# Recognizing strand edges on an epimerase-like barrel

A protein surface built from β-strands poses a double problem. Its backbone amides and carbonyls need aligned hydrogen-bond partners, while its side chains, here a mixture of hydrophobic and charged groups, need complementary neighbors. The target was a ribulose-phosphate 3-epimerase-like TIM barrel from Cinara cedri, possibly one domain of a larger protein.

Target sequence: MIGAGVAIVPSTHPNELKYIIHELDVVLIMSVNPGFSGQDFLYSQLDKISLVKKMIQERNLDTQISVDGGVNLSNAAKIIQAGADILVVGSAIFKAKNIKKTINNLKNL

Starting 83-residue minibinder: QEIYEVTFELRDANGVVLARVSVEIEEEPKAAAAIVDLRRRTALLLLQLDEERARAYDFTLDPAGDGELRGAEEIPVSAFRPQ

Structure prediction before any mutation:
């Protein structure tokens, strides 16, 4: 069996995982950043990540932590530091440039 | 023909690059997402092309965080963002 996972929502305390985490390959932590509540809400989600990481470490498990929802440039480093292994990042931090002229010039050489 | 370079870069708190990937595509993407696996050193770049089509790009990340493209696949938007 490969890829067993559980998603926990912002209201779920990590303690609910204690009896099943040894069977999981991944815990998905769904976080929502309302954009207006500020650091205390984000701090709560970082604390949750750290608690799940500690639970994994104490049990010598290989379970991965995935974080999805509200991941951006201002919080990604802290999310990684808290113990996240997998980050799902939305389009707010992507850049796209039109390079049609440059590519065509190279092809014509 | 228009060519777009789509780039994604993720750094740690010290400014060290953890993932850096880019692709060239023939249309402007409507939306994008990335899934970065720091333990396995992989990245998946997901670009929505239109209301029905998306494209997934798989990368491996070298020790400096630079991505090497390993494959690409067109997928339906429903697989990318289920409702």
């Amino acid at each position: 069996m490969i890829g067993a996972g559980v998603a926990i929502v912002p209201s779920t305390h990590p303690n609910e995982l204690k009896y099943i985490i040894h069977e999981l390959d991944v815990v998905l932590i769904m976080s929502v950043n309302p954009g207006f509540s500020g650091q205390d809400f984000l701090y709560s989600q970082l604390d949750k990540i750290s608690l799940v990481k500690k639970m994994i470490q104490e049990r010598n498990l290989d379970t991965q932590i995935s974080v999805d929802g509200g991941v951006n440039l201002s919080n990604a480093a802290k999310i990684i530091q808290a113990g996240a292994d997998i980050l799902v990042v939305g389009s707010a931090i992507f850049k796209a440039k039109n390079i049609k002229k440059t590519i065509n010039n190279l092809k014509n050489l | 023909q228009e060519i777009y370079e789509v780039t994604f870069e993720l750094r740690d708190a010290n400014g060290v690059v953890l993932a850096r990937v880019s692709v060239e595509i023939e249309e402007e993407p409507k939306a994008a997402a990335a899934i970065v696996d720091l333990r396995r050193r992989t990245a998946l770049l997901l670009l929505q092309l239109d209301e029905e089509r998306a494209r997934a790009y798989d990368f491996t990340l070298d020790p400096a965080g630079d991505g090497e493209l390993r494959g690409a696949e067109e997928i339906p938007v429903s697989a990318f963002r289920p409702q």

All structures and binding effects described here were computed and would need confirmation by experiment.

At the start, binder Ala34, Val36 and Leu38 paired through their backbones with target Val89, Leu87 and Asp85, and binder Arg39 formed a salt bridge with Asp85. Each variant was compared with the incumbent, the best design so far. Replacements were always in the binder.

## 1. E2Q and A33K

Binder Glu2 had no steady target contact, and Ala33, in strand 3, only grazed target Val89, Gly90 and Phe94. The variant was predicted to bind better and became the incumbent. Lys33 packed against target Val88, while Gln2 brushed Asn98. Lysine's methylene chain may have supplied hydrophobic contact beyond alanine's reach, although neither replacement was tested alone.

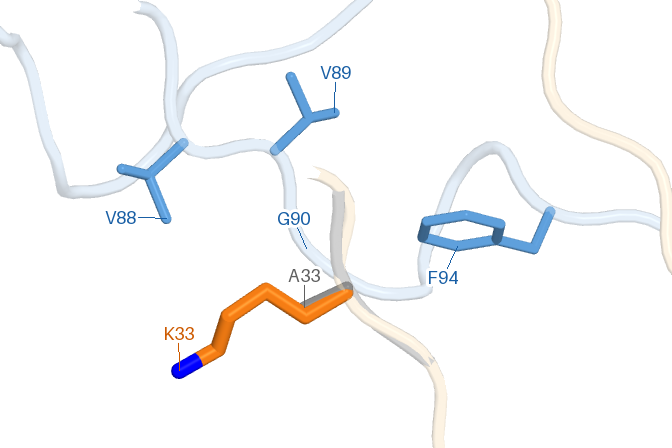
A33K near target Val88, Val89, Gly90 and Phe94, with the old side chain gray, the new one orange and target residues blue. The close-ups each come from a single predicted structure, whose polar contacts are dashed; only those that persist from model to model count as bonds in the text.

## 2. Q2D, Y4W and L18V

Binder Gln2 lay lightly against target Asn98, Tyr4 packed on that residue, and Leu18 skimmed Ile80. Predicted affinity was higher, and all three replacements were kept. Asp2 hydrogen-bonded to target Asn98, Trp4 spread across Ala96, Lys97 and Asn98, and Val18 remained marginal. Binder Ala32 also gained a hydrogen bond to target Ser91, and Leu38 reached Leu87. The broad indole was a plausible contributor, but the credit could not be divided.

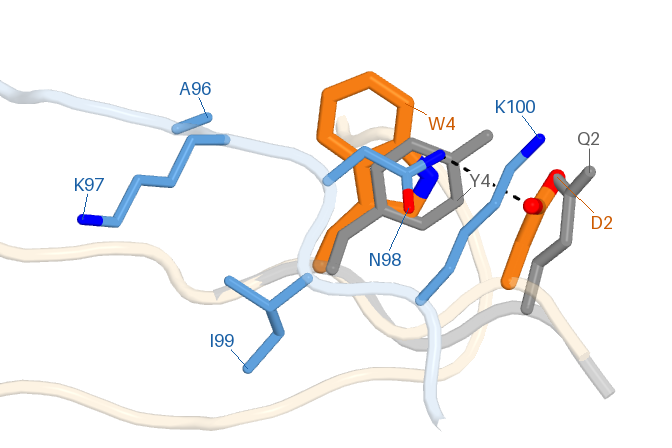
Y4W and Q2D beside target Ala96, Lys97, Asn98, Ile99 and Lys100.

## 3. Q1H and E5Q

Binder Gln1 grazed target Lys100, Lys101 and Ile103. Glu5 paired with the backbone of target Lys97 and packed on Ile99. Predicted affinity was essentially unchanged, so the incumbent stayed. His1 only brushed target Lys100, and Gln5 kept the backbone bond without the packing. Binder Glu24 lost a salt bridge to target Lys101, and Ala32 its new bond, suggesting that neither was essential.

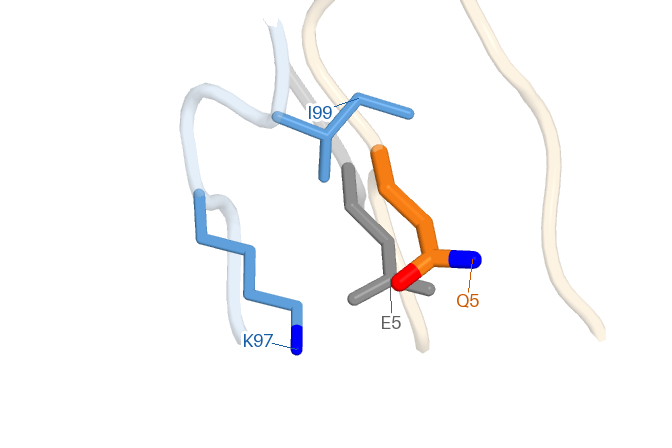
E5Q with target Lys97 and Ile99.

## 4. F8W and A31V

Binder Phe8 rested on target Val89 and Ile93, while Ala31 hardly reached Ser91. This variant was predicted to bind much worse and was discarded. Trp8 contacted target Val89 and Ala92 but no longer Ile93, and Val31 grazed Phe94. Either the larger ring or the branched valine may have fitted this hydrophobic patch poorly.

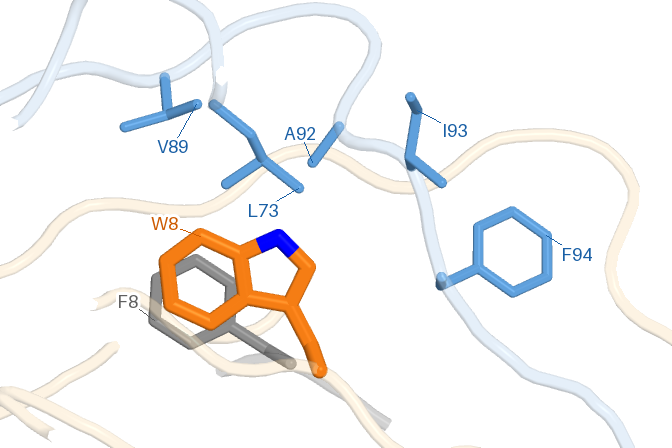
F8W among target Leu73, Val89, Ala92, Ile93 and Phe94.

## 5. W4Y, E9M and A34I

Binder Trp4 covered target Ala96 to Asn98, Glu9 skimmed Leu73 and Ile93, and Ala34 paired with Val89. The replacements were expected neither to help nor to hurt, and were not retained. Tyr4 packed on and hydrogen-bonded to target Asn98, Met9 stayed peripheral, and Ile34 added packing on Val89 and Phe94. Gains at position 34 may have offset the smaller footprint at position 4, or neither mattered much.

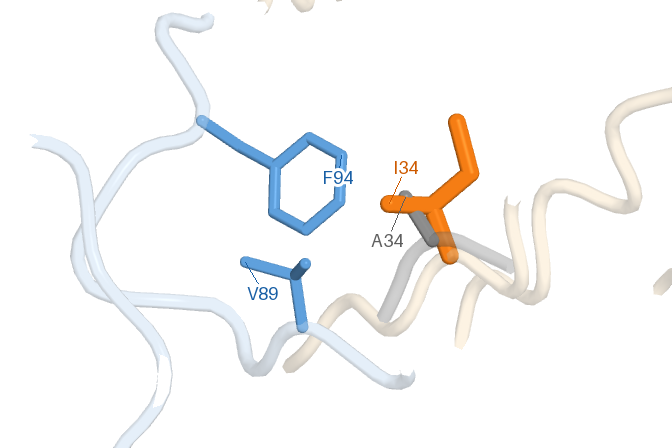
A34I beside target Val89 and Phe94.

## 6. A13P and I35A

Binder Ala13, in a loop, lightly touched target Ala77 and Gln81, and Ile35 packed on Val88. Predicted affinity was far lower, and the incumbent stood. Pro13 packed on target Ala77, but Ala35 made only glancing contact with Ile86, Leu87 and Val88. Removing a branched, strand-favoring hydrophobic side chain was the likelier cause, though proline could also have strained the loop.

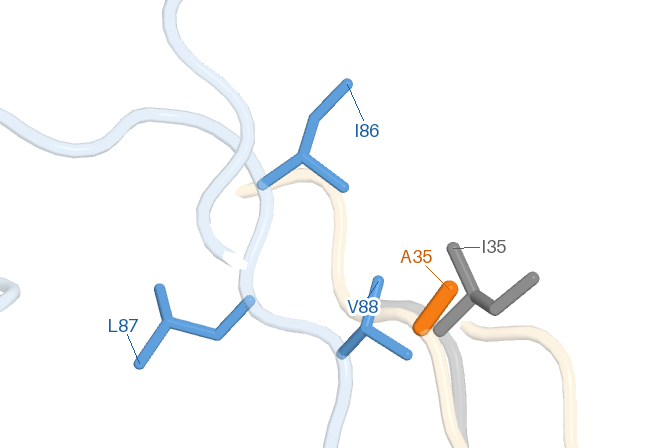
I35A opposite target Ile86, Leu87 and Val88.

## 7. D2E and W4Y

Binder Asp2 hydrogen-bonded to target Asn98, and Trp4 lay over Ala96 to Asn98. Restoring the starting residues left predicted binding about level, and the incumbent was kept. Glu2 made the same hydrogen bond, while Tyr4 packed only on target Asn98. Tryptophan's wider coverage therefore seemed dispensable, weakening it as an explanation for variant 2.

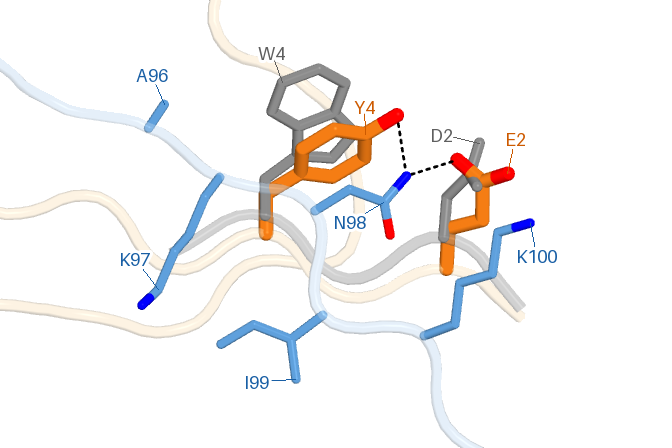
W4Y and D2E near target Ala96, Lys97, Asn98, Ile99 and Lys100.

## 8. A31F and R39H

Binder Ala31 grazed target Ser91. Arg39, although close to the like charge of target Lys53, hydrogen-bonded to the backbones of Asp62 and Thr63, packed on Gln64 and Asp85, and formed the Asp85 salt bridge. The variant was predicted to bind far worse and was dropped. Its placement on the target was too uncertain for contacts to be read. Losing arginine's network or crowding position 31 could each have been responsible.

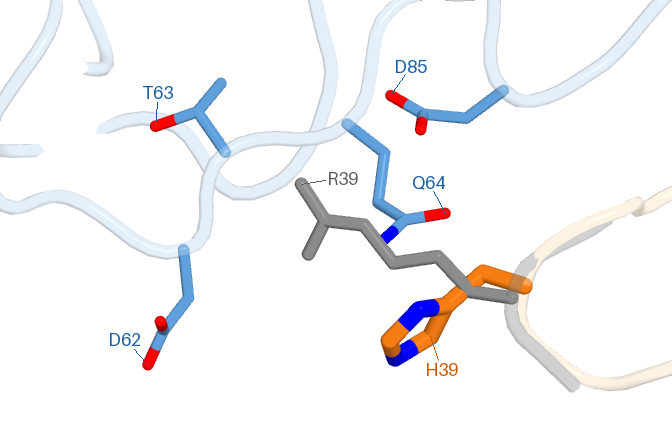
R39H with target Asp62, Thr63, Gln64 and Asp85.

## 9. P29R and R39H

Binder Pro29 packed on target Ala96, and Arg39 held the polar network around Asp85. Together these replacements were expected to hurt greatly, and neither was kept. His39 hydrogen-bonded to target Gln64 and Asp85 but lacked the salt bridge and the bonds to Asp62 and Thr63. Arg29 merely brushed target Ser91 and Phe94. Shorter and mostly neutral, histidine probably could not stand in for arginine, although the loss of proline confounded the comparison.

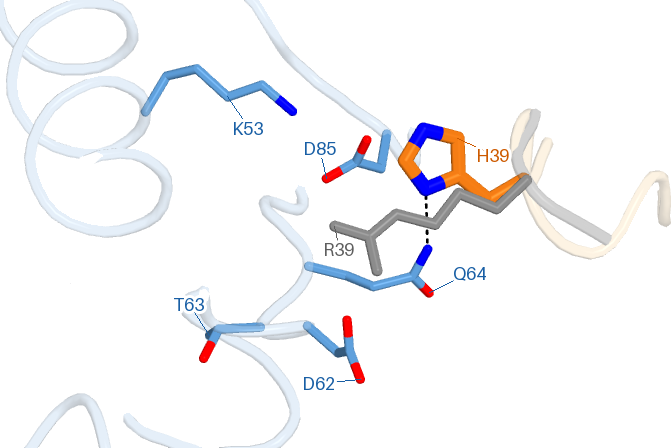
R39H among target Lys53, Asp62, Thr63, Gln64 and Asp85.

## 10. E5Q, T7S and V36A

Binder Glu5, Thr7 and Val36 made backbone hydrogen bonds with target Lys97, Lys95 and Leu87, respectively, and Glu5 also packed on Ile99. Predicted affinity scarcely moved, leaving the incumbent in place. All these contacts survived. The positions apparently contributed mainly through the backbone, which similar or smaller side chains left available.

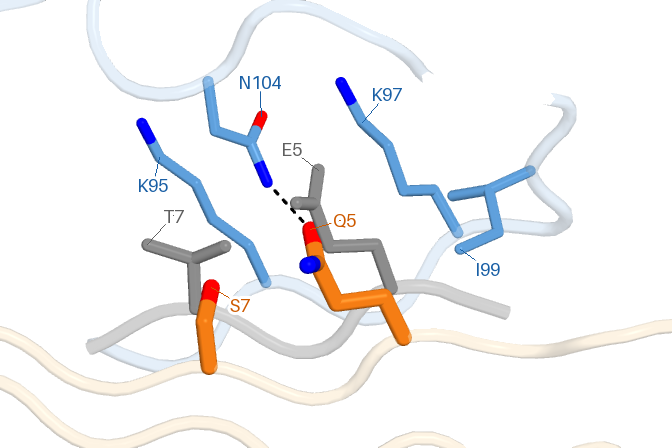
E5Q and T7S beside target Lys95, Lys97, Ile99 and Asn104.

## 11. D12L and V18L

Binder Asp12 skimmed target Ala77 and Ile80, and Val18 also skimmed Ile80. The variant had much lower predicted affinity and was set aside. Leu12 packed on target Ala76 and Ala77, and Leu18 remained marginal, while binder Leu38 lost Leu87 and Ala32 lost a bond to Ser91. The added bulk may have displaced the binder, outweighing the new hydrophobic contact.

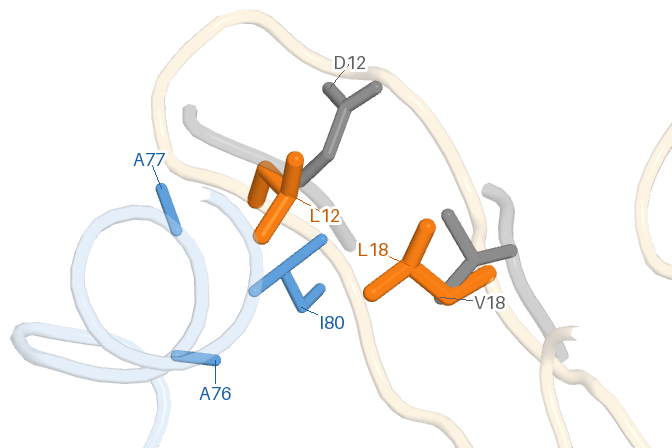
D12L and V18L near target Ala76, Ala77 and Ile80, with the old binder laid onto the new pose.

## 12. A32K and L38K

Binder Ala32 hydrogen-bonded to target Ser91 and packed on Phe94. Leu38 paired with target Asp85 and packed on it, Ile80 and Leu87. Binding was predicted to be much the same, so the incumbent remained. Both lysines preserved the backbone bonds. Lys32 packed on target Ser91 as well as Phe94, whereas Lys38 kept only the Ile80 packing. Their flexible hydrocarbon stems probably substituted adequately.

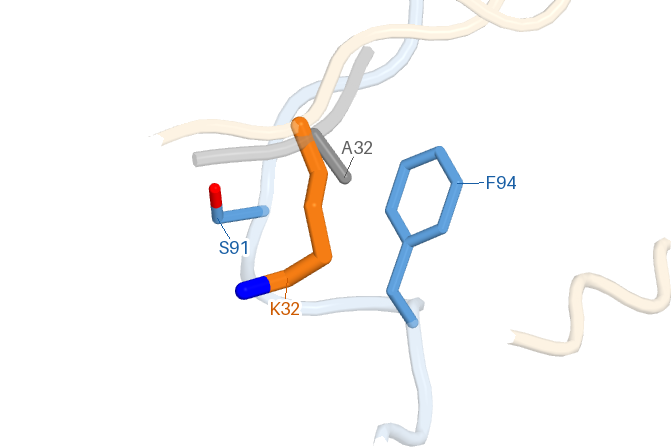
A32K beside target Ser91 and Phe94.

## 13. A34Y and V36Y

Binder Ala34 and Val36 paired with the backbones of target Val89 and Leu87. With both replaced, the design was predicted to bind far worse and was abandoned. The pairing persisted and Tyr34 packed on target Val89, but binder Glu24, Ala32 and Leu38 each lost a contact. Two large rings on the same face of the strand may have been too bulky, given that Ile34 and Ala36 had been tolerated.

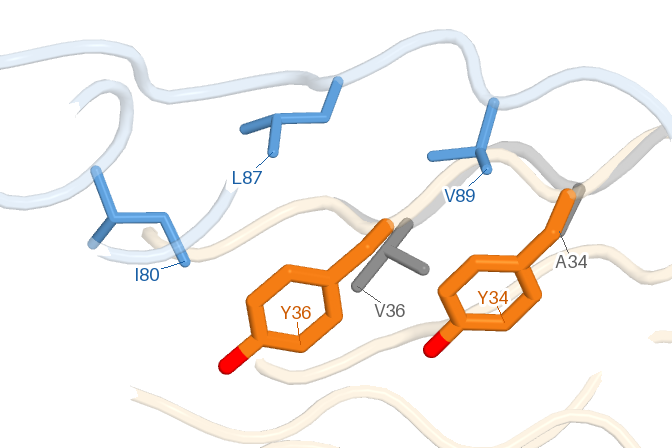
A34Y and V36Y with target Ile80, Leu87 and Val89.

## 14. T7S and A56R

Binder Thr7 paired with target Lys95, while Ala56, in strand 5, had no steady target contact. Predicted affinity was higher, and this variant became the incumbent. Ser7 kept the backbone bond, and Arg56 made no lasting contact with the target. Binder Leu10 gained packing on target Ile93, while Phe8 lost Val89 and Leu38 lost its packing on Asp85. The contacts did not clearly explain the gain, particularly as T7S had appeared in variant 10 without benefit.

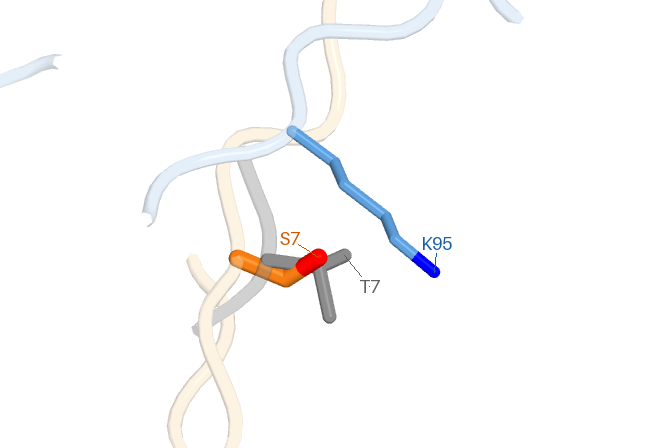
T7S beside target Lys95.

## 15. D50L and R55K

Neither binder Asp50 nor Arg55 touched the target steadily. The replacements were expected to hurt severely and were not carried forward. No reliable bound arrangement emerged, so contacts offered no explanation. A disturbance of the binder's own fold was one possibility.

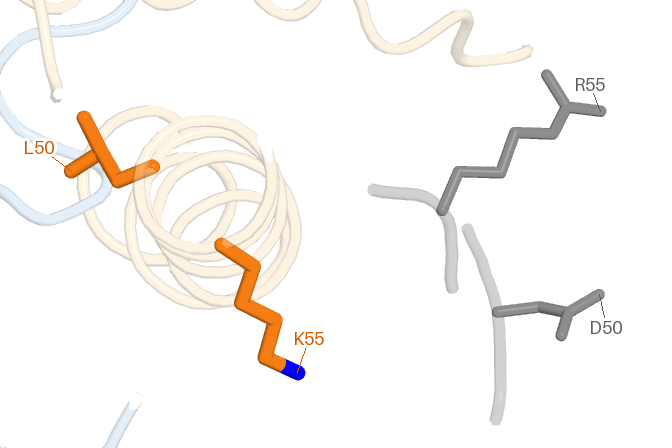
D50L and R55K, with the variant laid onto the earlier design's pose and no target residue close enough to draw.

## 16. I3Y, V36I and R39S

Binder Ile3 and Val36 paired with target Ile99 and Leu87, and Arg39 engaged Asp62, Thr63, Gln64 and Asp85. The variant was predicted to bind worse, and the incumbent held. Tyr3 added packing on target Ile99 and Lys101 and a hydrogen bond involving Asn98, and Ile36 added packing on Val89. Ser39, however, bonded only to target Gln64. As with histidine, losing arginine's reach and charge probably cost more than was gained elsewhere.

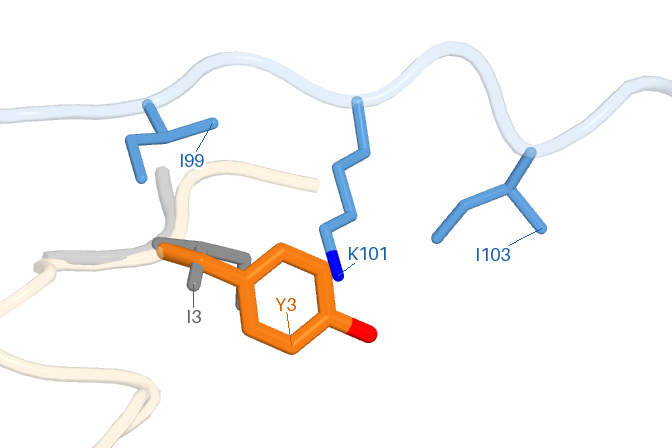
I3Y near target Ile99, Lys101 and Ile103.

## 17. A13M and G67A

Binder Ala13 now packed on target Gln81, whereas Gly67 had no steady contact. There was no appreciable change in predicted affinity, and neither replacement was adopted. Met13 extended across target Ala77, Lys78 and Gln81, while Ala67 stayed clear. Binder Gln1 also paired with target Lys101, and Asp2 formed a salt bridge with Lys100. These contacts, at the rim of the site, were perhaps too exposed to add much.

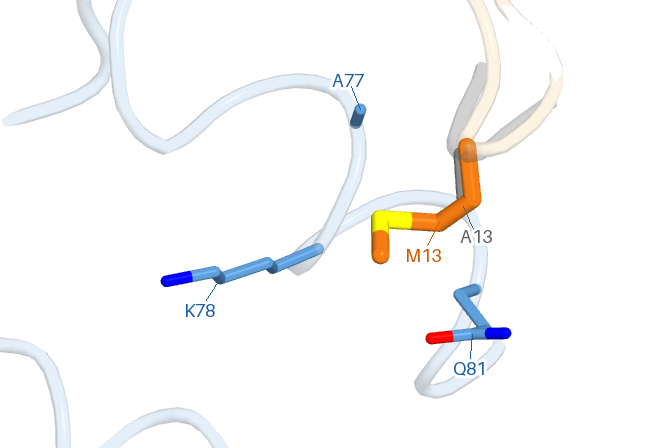
A13M against target Ala77, Lys78 and Gln81.

## 18. Q1H and Y57F

Binder Gln1 and Tyr57 both lacked steady target contacts. The variant was predicted to bind about as well as the incumbent, which was retained. His1 just brushed target Lys100 and Phe57 remained outside the interface, consistent with neither position contributing much to recognition.

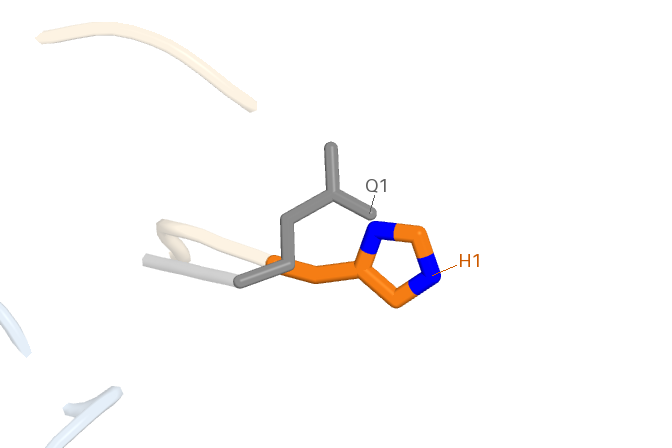
Q1H, with no target residue close enough to draw.

## The final design

Variant 14 was the best overall. It differed from the start by E2D, Y4W, T7S, L18V, A33K and A56R, had a confidently modelled interface, and was predicted to bind far better.

Final sequence: QDIWEVSFELRDANGVVVARVSVEIEEEPKAAKAIVDLRRRTALLLLQLDEERARRYDFTLDPAGDGELRGAEEIPVSAFRPQ

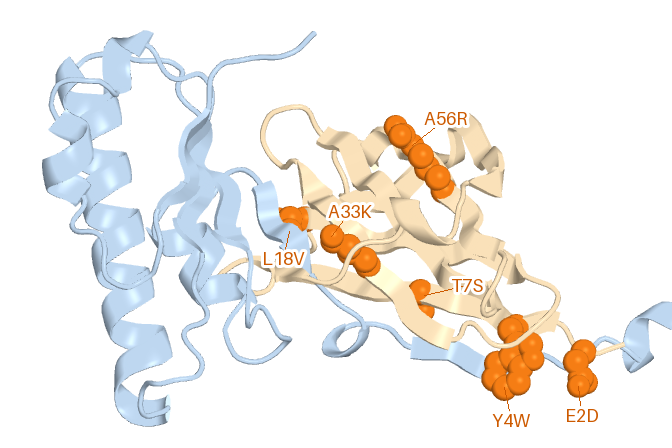
The whole final complex, with the target pale blue, the binder pale orange and side chains that differ from the start as orange spheres.

## What the target asked of a binder

The predictions favored two runs of backbone pairing: binder positions 3, 5 and 7 with target Ile99, Lys97 and Lys95, and positions 32, 34, 36 and 38 with Ser91, Val89, Leu87 and Asp85. These positions accepted several side chains, with small or aliphatic ones suiting 34 and 36.

Among the binder's side chains, the predictions favored Ile35 and the long stem of Lys33 against target Val88, Phe8 against Ile93 and Phe94, and either aromatic tested at position 4 beside Asn98. The most consistent preference was for Arg39, whose guanidinium reached both target Asp85 and the neighboring loop backbone.

Changes to avoid, on the same computed evidence, included shortening binder Arg39 or Ile35, enlarging positions 8 or 31, placing tyrosines at both 34 and 36, and putting leucines at both 12 and 18. Because replacements always came in groups, each attribution remained an inference. Extra contacts at the rim brought no predicted benefit, and residues away from the interface could not be assumed safe to change.